# A nanobody against a Pseudomonas peptidase S1 domain-containing protein

A phenylalanine on a strand of the target, a peptidase S1 domain-containing protein from Pseudomonas, offers its ring to the nanobody's CDR1 and CDR2 loops. Neighboring strands and loops complete the site.

Target sequence: MKKVLSFLVVGLLAANGAHASSHVGQCVFPKTKTLPNGNLSFVRAIDISDQPSPEAAIKPLVSMETYQISAEENGFIRLVTVPDYSLTDPQATAGKIVGWGKFRDFDVQAPRNCN

Starting nanobody: QVQLQESGGGLVQPGGSLRLSCAASGFTVNRYMMSWVRQAPGEGREWVSYIMPGSGLTNYARSVKGRFTIARDNVKNTLYLLMDSLKSDDTAVYYCARRSRRSSFVVMKLHWGQGTQVTVSS

A model of the two together, with the target as the first chain:
């Protein structure tokens, strides 16, 4: 008696988790809202963590600046400082790892490359 | 002293276009985050767009993305908002704004211009 092996072709291939949504290399800015007096604030408080996980939160983000994405995992992005052209030396504070934040708390800037 | 003077507003029909200008003095527009903010009658101020110093990275409110373009001319020290495909709900006073000095607070203070009226009606 022969067994019929059904290979389920998982067309779900959902395939593919080839959801190529890497934003690495792009720049982001915190989502902001306009206050009644015209100033800008974060839409919501942003926690920075040591790992791409909410349990690893270590500090609030307190600077409303552009950041570059250096890594992305589980809806978290690792933020790195970029050149600050309001300074005499724009490179003085660039390239520092800030930590992980939730991607949903940021807007991707255009053009896609920072710098 | 920082001064911002908007111009180029006016009355336009739906589907029309306008270019707003913001002449800046007392600073170089290329060295500061510059923004456009609008205020419709009876409403709060709504952020429209910004451009970052040096790099020129931009973003737009969802309601205007694809229709509006922020730009700057570093020679004329002037910020622009190019508005296409205007709709009646774009009717507002449009303000040019410059970021204040950096702060460690979660609130960004802005220096404001005086505004220019845009009216979209048939």
């Amino acid at each position: 008696m022969k067994k019929v092996l059904s290979f389920l072709v998982v067309g779900l291939l959902a395939a593919n988790g080839a959801h190529a949504s890497s934003h690495v290399g792009q720049c982001v800015f915190p989502k902001t809202k306009t206050l009644p007096n015209g100033n800008l604030s974060f839409v919501r408080a942003i926690d920075i963590s040591d790992q791409p996980s909410p349990e690893a939160a270590i500090k609030p983000l307190v600077s409303m600046e552009t950041y570059q994405i250096s890594a992305e995992e589980n809806g978290f992005i690792r933020l790195v400082t970029v050149p600050d052209y309001s300074l005499t030396d724009p490179q003085a504070t660039a390239g520092k790892i800030v930590g992980w934040g939730k991607f949903r708390d940021f807007d991707v800037q255009a053009p896609r490359n920072c710098n | 002293q920082v001064q911002l003077q908007e111009s180029g507003g006016g009355l336009v029909q739906p589907g029309g276009s306008l270019r707003l200008s913001c002449a800046a003095s007392g600073f170089t527009v290329n060295r500061y985050m510059m923004s456009w903010v609008r205020q419709a009658p009876g409403e709060g101020r709504e952020w429209v767009s910004y451009i970052m110093p040096g790099s020129g990275l931009t973003n737009y409110a969802r309601s205007v993305k694809g229709r509006f373009t922020i730009a700057r001319d570093n020679v004329k020290n002037t910020l622009y908002l190019l508005m296409d495909s205007l709709k009646s709900d774009d009717t507002a006073v449009y303000y040019c704004a410059r970021r204040s000095r950096r702060s460690s607070f979660v609130v960004m203070k802005l220096h404001w211009g005086q505004g220019t009226q845009v009216t979209v009606s048939s």

All structures and outcomes here are computed predictions, and none has been confirmed by experiment. Numbering runs sequentially along each chain rather than following an antibody scheme.

Initially, binder M33, Y50 and M52 surround that phenylalanine, target F29, while binder L57 lies against target C27 and C114. In CDR3, M108 pairs its backbone with target L40, and R99 forms a salt bridge with target E65. Each round edits the working design, the best nanobody so far, and is compared with it.

## CDR1 and the CDR3 strand contacts

Round 1 makes R31→H in CDR1, and predicted binding is about unchanged. Both side chains only graze the target loop around Y85 and S86, so there seems little to lose. The working design keeps arginine.

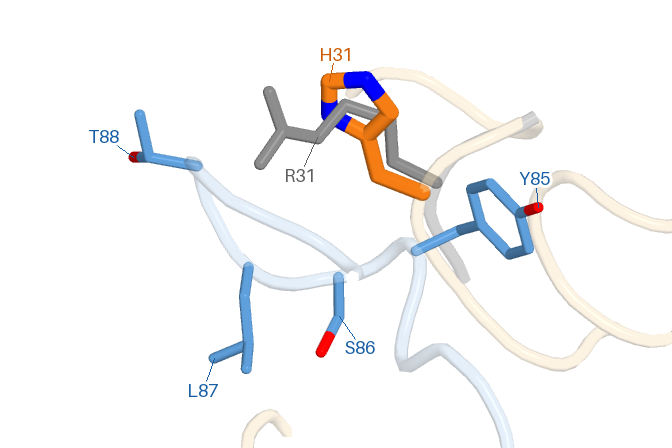
R31→H beside target Y85, S86 and L87, with the old side chain gray, the new one orange and target residues blue. Dashes in these pictures mark polar contacts in a single prediction; the text goes by what most predictions agree on, which may be fewer bonds.

In round 2, L110→F in CDR3 is predicted to bind better. Leucine's backbone hydrogen bond to target N39 gives way to phenylalanine packing against target L40, and binder framework residue R45 gains contacts with target P36 and G38. Either the hydrophobic packing or the framework contacts could explain the gain, which comes although binder M33 leaves target F29. F110 enters the working design.

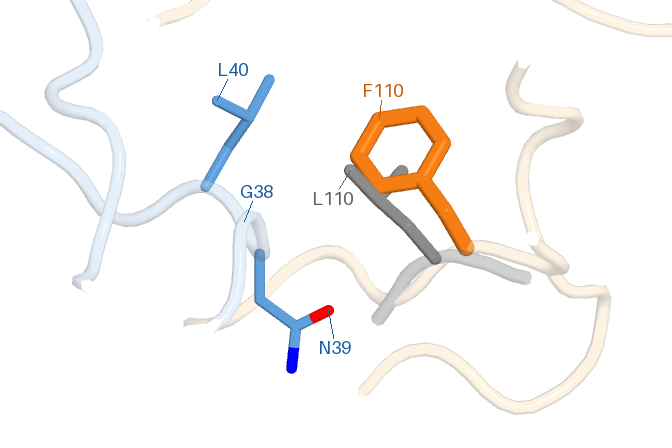
L110→F with target G38, N39 and L40.

Round 3 combines P53→G in CDR2 with V106→G and M108→G in CDR3, for a large predicted loss. Proline had rested on target Y85, valine on F42, and methionine on L40 and M64; the variant cannot be placed reliably. Glycine removes packing surface and loosens the backbone, a plausible cause, though no single edit can be blamed. None is kept.

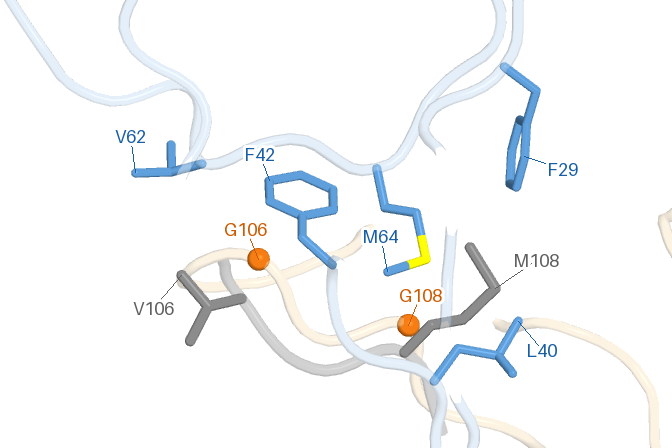
V106→G and M108→G near target L40, F42, V62 and M64.

Round 4 brings R31→S in CDR1 together with R101→K and F110→V in CDR3, and the variant is predicted to bind far worse. Binder R31 had been hydrogen bonding to the backbone of target Y85 and L87, F110 had covered target L40, and R101 had no consistent partner. Serine and valine may be too short, but with no dependable pose this remains a guess. The working design stands.

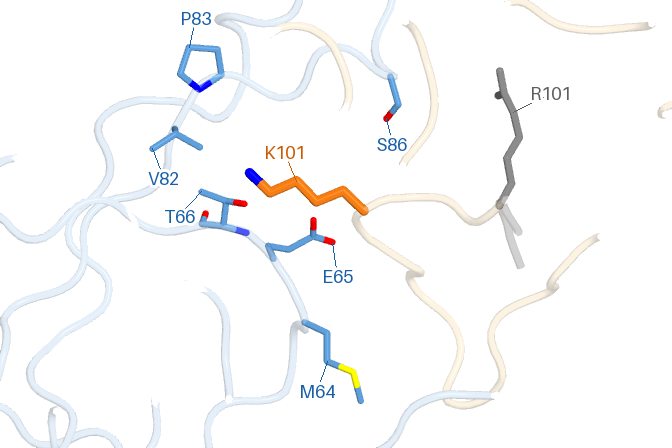
R101→K, laid onto the earlier design's pose, near target M64, E65 and T66.

## CDR2 and the target's C-terminal loop

M52→Y, in round 5, is predicted to be damaging. Methionine at this stage only brushes target T66 and Q109. Tyrosine adds a hydrogen bond to Q109, but binder L57 loses target C27, suggesting that the bulky ring disturbs nearby packing. Methionine stays.

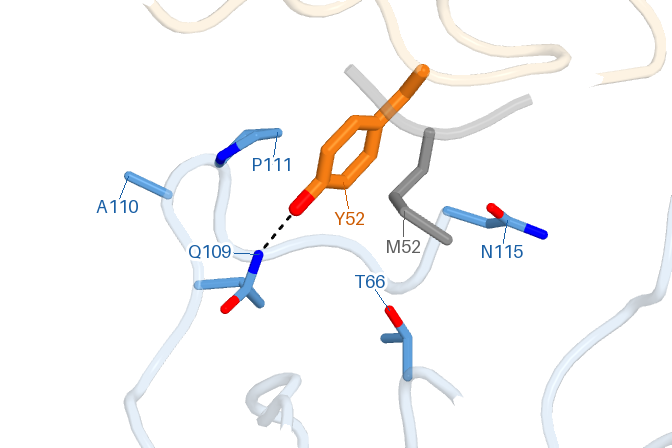
M52→Y with target T66, Q109 and A110.

Round 6 tries G56→S and yields a predicted gain. Glycine had no lasting contact, and serine merely skims target A110, P111 and N115. However, binder M33 and M52 both return to target F29. Serine, being less flexible, may steady CDR2 in a shape that suits its neighbors. It is carried forward.

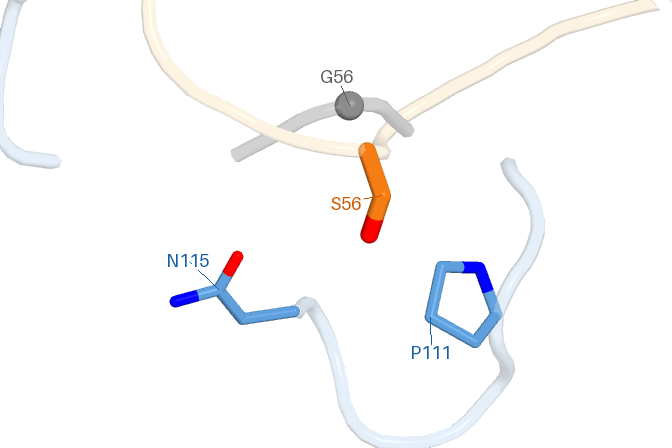
G56→S beside target P111 and N115.

With L57→P in round 7, the nanobody is predicted to bind worse. Leucine spans target C27, Q109 and C114, whereas proline reaches only Q109, and binder M52 slips off target F29. The compact ring probably cannot cover the nonpolar cysteines, so leucine remains.

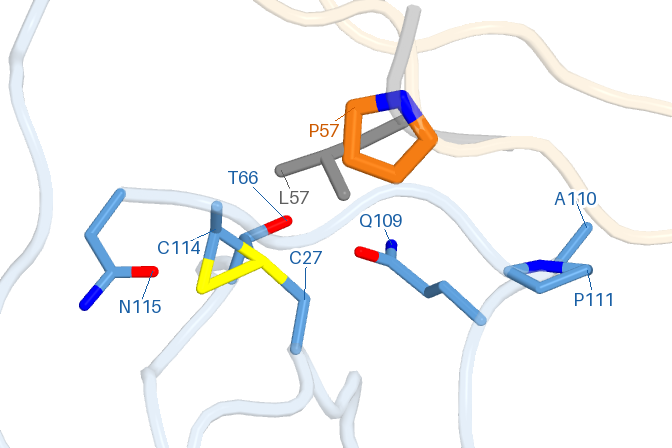
L57→P among target C27, Q109 and C114.

Round 8 joins L57→I and N59→Y in CDR2 to V107→N in CDR3, and the predicted loss is large. Isoleucine holds target Q109 but loses the cysteines. Tyrosine exchanges a hydrogen bond to Q109 for packing on target D107, and the new asparagine gives up valine's contact with target N39. Any of these could contribute, and all are discarded.

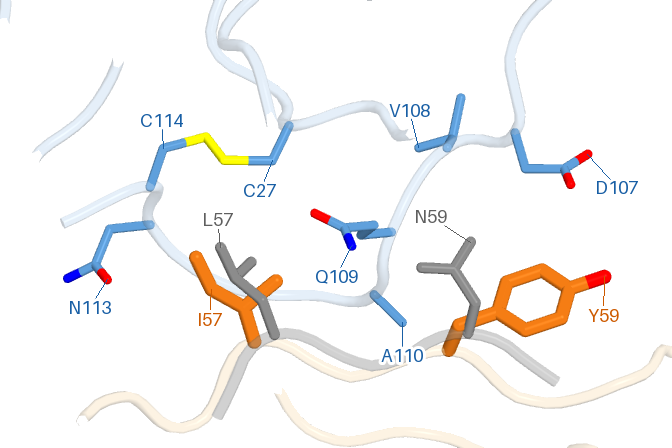
L57→I and N59→Y with target C27, D107, Q109 and C114.

## Around target F29 and Q109

In round 9, M33→F in CDR1 is predicted to be advantageous. Methionine packed against target F29 alone, while phenylalanine also reaches L40. A broad, rigid ring seems well suited to bridging these hydrophobic side chains. Binder N59 also gains a hydrogen bond to the backbone of target V108. The working design takes F33.

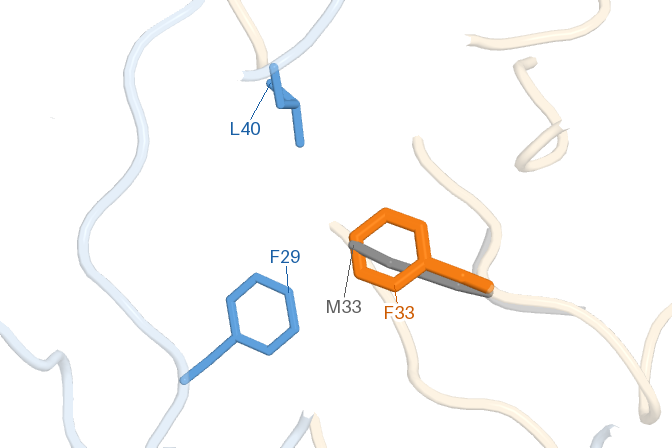
M33→F with target F29 and L40.

Round 10 makes F33→I, P53→W and L57→H across CDR1 and CDR2, a set predicted to be severely damaging. The original residues covered target F29 and L40, the Y85 loop, and the cysteine patch, respectively. No trustworthy pose emerges, so the contacts cannot say which change of shape or polarity matters most. The set is dropped.

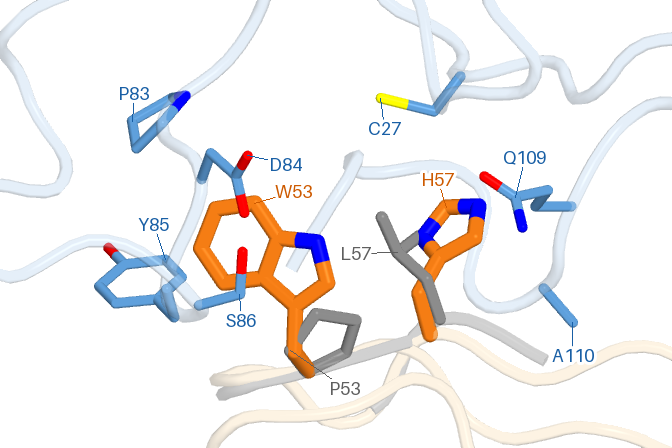
L57→H and P53→W, laid onto the earlier design's pose, near target C27, Y85, S86 and Q109.

Round 11 tests N59→Y alone, and it is predicted to bind far worse. Asparagine's small amide hydrogen bonds to target Q109 and the backbone of V108. Tyrosine leans on target D107 instead, and binder W47 loses its backbone bond to target T34. Aromatic bulk appears a poor substitute for well-placed polar contacts here, and N59 is retained.

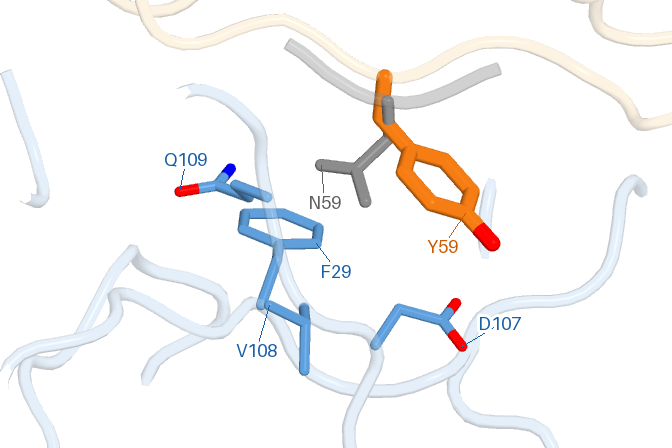
N59→Y beside target D107, V108 and Q109.

Y50→V in CDR2 gives round 12 a large predicted loss. Tyrosine lay against target F29, but valine makes no stable contact. Binder F33 also loses target L40, and binder N59 its bond to target V108, so the ring may support the surrounding arrangement. Tyrosine stays.

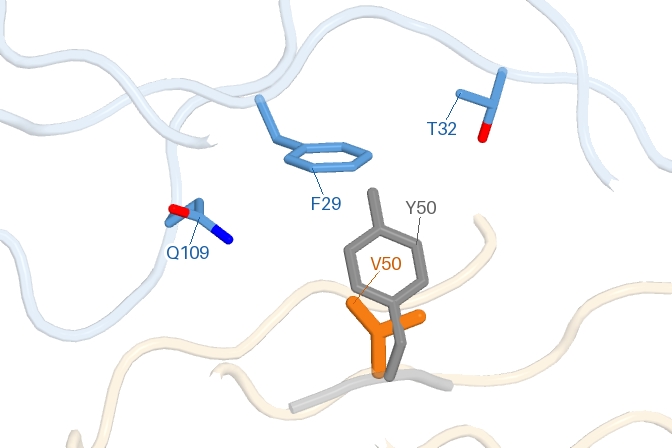
Y50→V with target F29, T32 and Q109.

## The flanking contacts and the cysteine patch

Round 13 introduces R31→K, which is predicted to be tolerated, with no clear change. Lysine, also long and positively charged, preserves the hydrogen bond to the backbone of target Y85. The edit is not adopted.

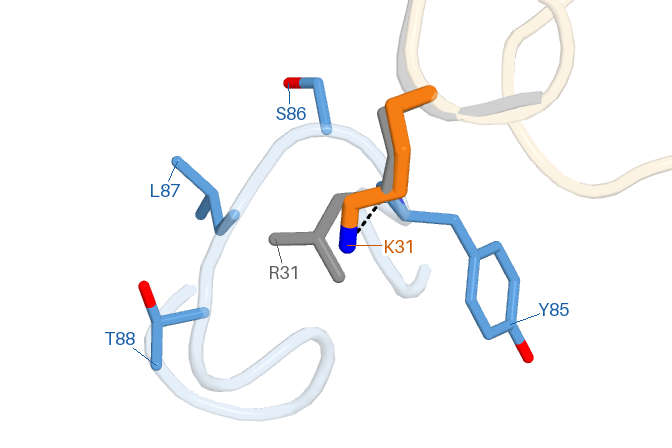
R31→K beside target Y85, S86 and L87.

In round 14, V107→I in CDR3 leaves predicted binding about level. Isoleucine keeps valine's contact with target N39 and adds S41, but an extra methylene against a small polar residue probably offers little. The working design keeps valine.

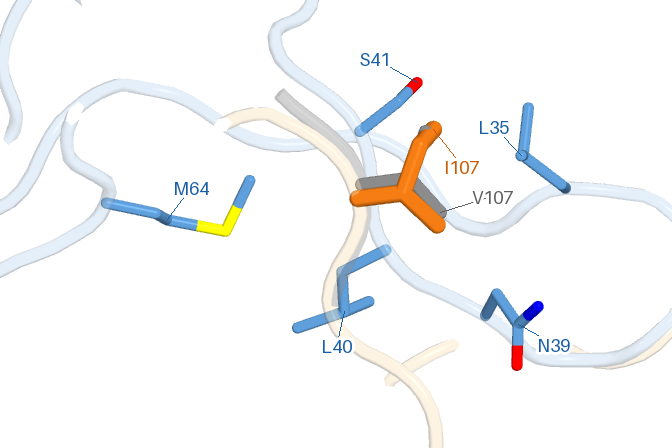
V107→I near target N39, L40 and S41.

Round 15 isolates L57→I in CDR2, and the result is a large predicted loss. Isoleucine still meets target C27, Q109 and C114. It loses N115, but so did leucine in round 13 without penalty. More telling, perhaps, binder F33 and W47 leave target L40, and binder M52 leaves target F29. Branching next to the backbone may shift how the whole nanobody sits. Leucine is kept.

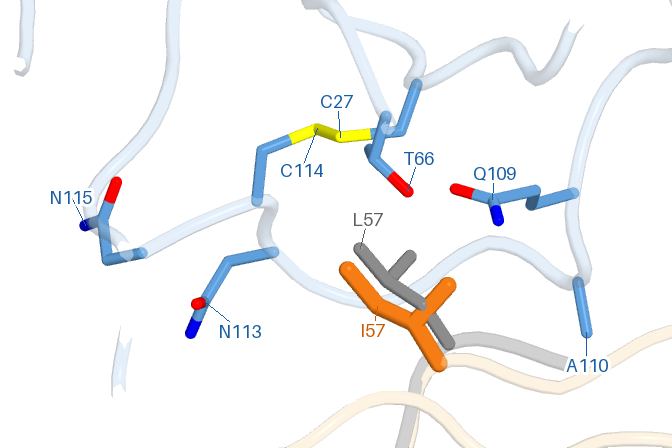
L57→I among target C27, Q109, C114 and N115.

Round 16 combines F33→R in CDR1 with Y50→D and S56→T in CDR2, and is predicted to bind much worse. Arginine touches target F29 but misses L40, aspartate finds no steady partner, and threonine lacks the hydrogen bond that serine now makes to the backbone of target N115. Charges probably suit this hydrophobic patch poorly, although the edits' effects cannot be separated. None is carried forward.

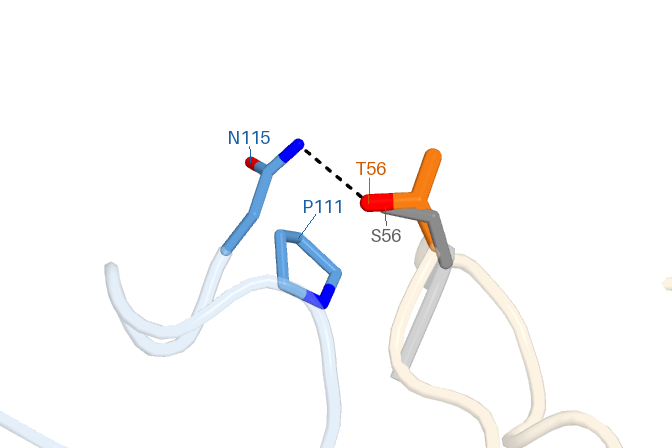
S56→T beside target P111 and N115.

Round 17 makes R31→K in CDR1 with F105→G and F110→L in CDR3, for a predicted gain. Lysine bonds to the backbone of target L87 as well as Y85, and rests against S86. Glycine largely gives up phenylalanine's contact with target V62, while leucine keeps target L40 and restores the backbone bond to N39.

Lysine alone was neutral, and phenylalanine was earlier preferred at 110, so context seems to matter. A more flexible CDR3 might let these residues settle differently, but F105→G is never tested alone. All three edits enter the working design.

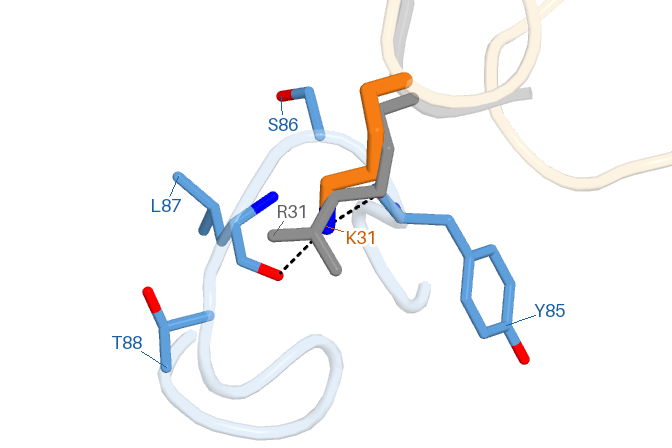
R31→K with target Y85, S86, L87 and T88.

## The whole interface

The best design overall is that of round 17: QVQLQESGGGLVQPGGSLRLSCAASGFTVNKYFMSWVRQAPGEGREWVSYIMPGSSLTNYARSVKGRFTIARDNVKNTLYLLMDSLKSDDTAVYYCARRSRRSSGVVMKLHWGQGTQVTVSS

It differs from the start by R31→K, M33→F, G56→S and F105→G, with position 110 back at leucine. It is predicted to bind far better than the starting nanobody, and its interface is modelled with confidence.

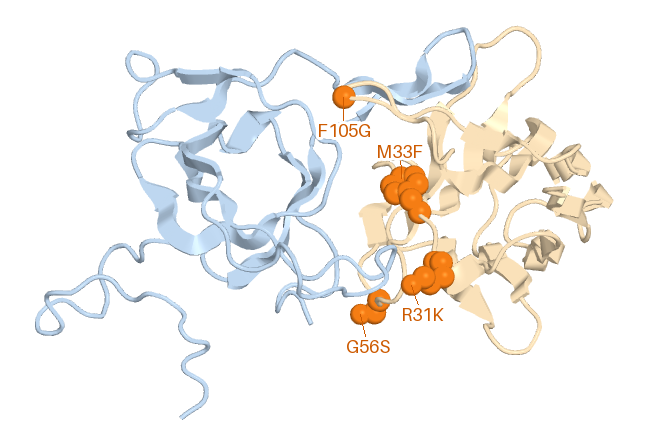
The final complex, with the target pale blue, the binder pale orange and side chains that differ from the start as orange spheres.

The predictions favor a hydrophobic cover over target F29, built from aromatic rings at binder positions 33 and 50 and a flexible methionine at 52. Along the target's C-terminal stretch, they favor a small serine at binder position 56, leucine at 57 against the cysteines, and asparagine at 59 for hydrogen bonding.

In CDR3, the modelled interface uses nonpolar V106 against target F42, M108 and a hydrophobic residue at 110 against target L40, and positive R99 opposite target E65, although of these only 110 is edited alone. Binder positions 31 and 107 appear more forgiving, accepting histidine or lysine at the former and isoleucine at the latter.

The predictions argue against tyrosine at binder positions 52 or 59, valine at 50, and proline or even isoleucine at 57. Less directly, through combined edits, they also disfavor placing charges beside target F29 and stripping binder positions 53, 106 and 108 to glycine together.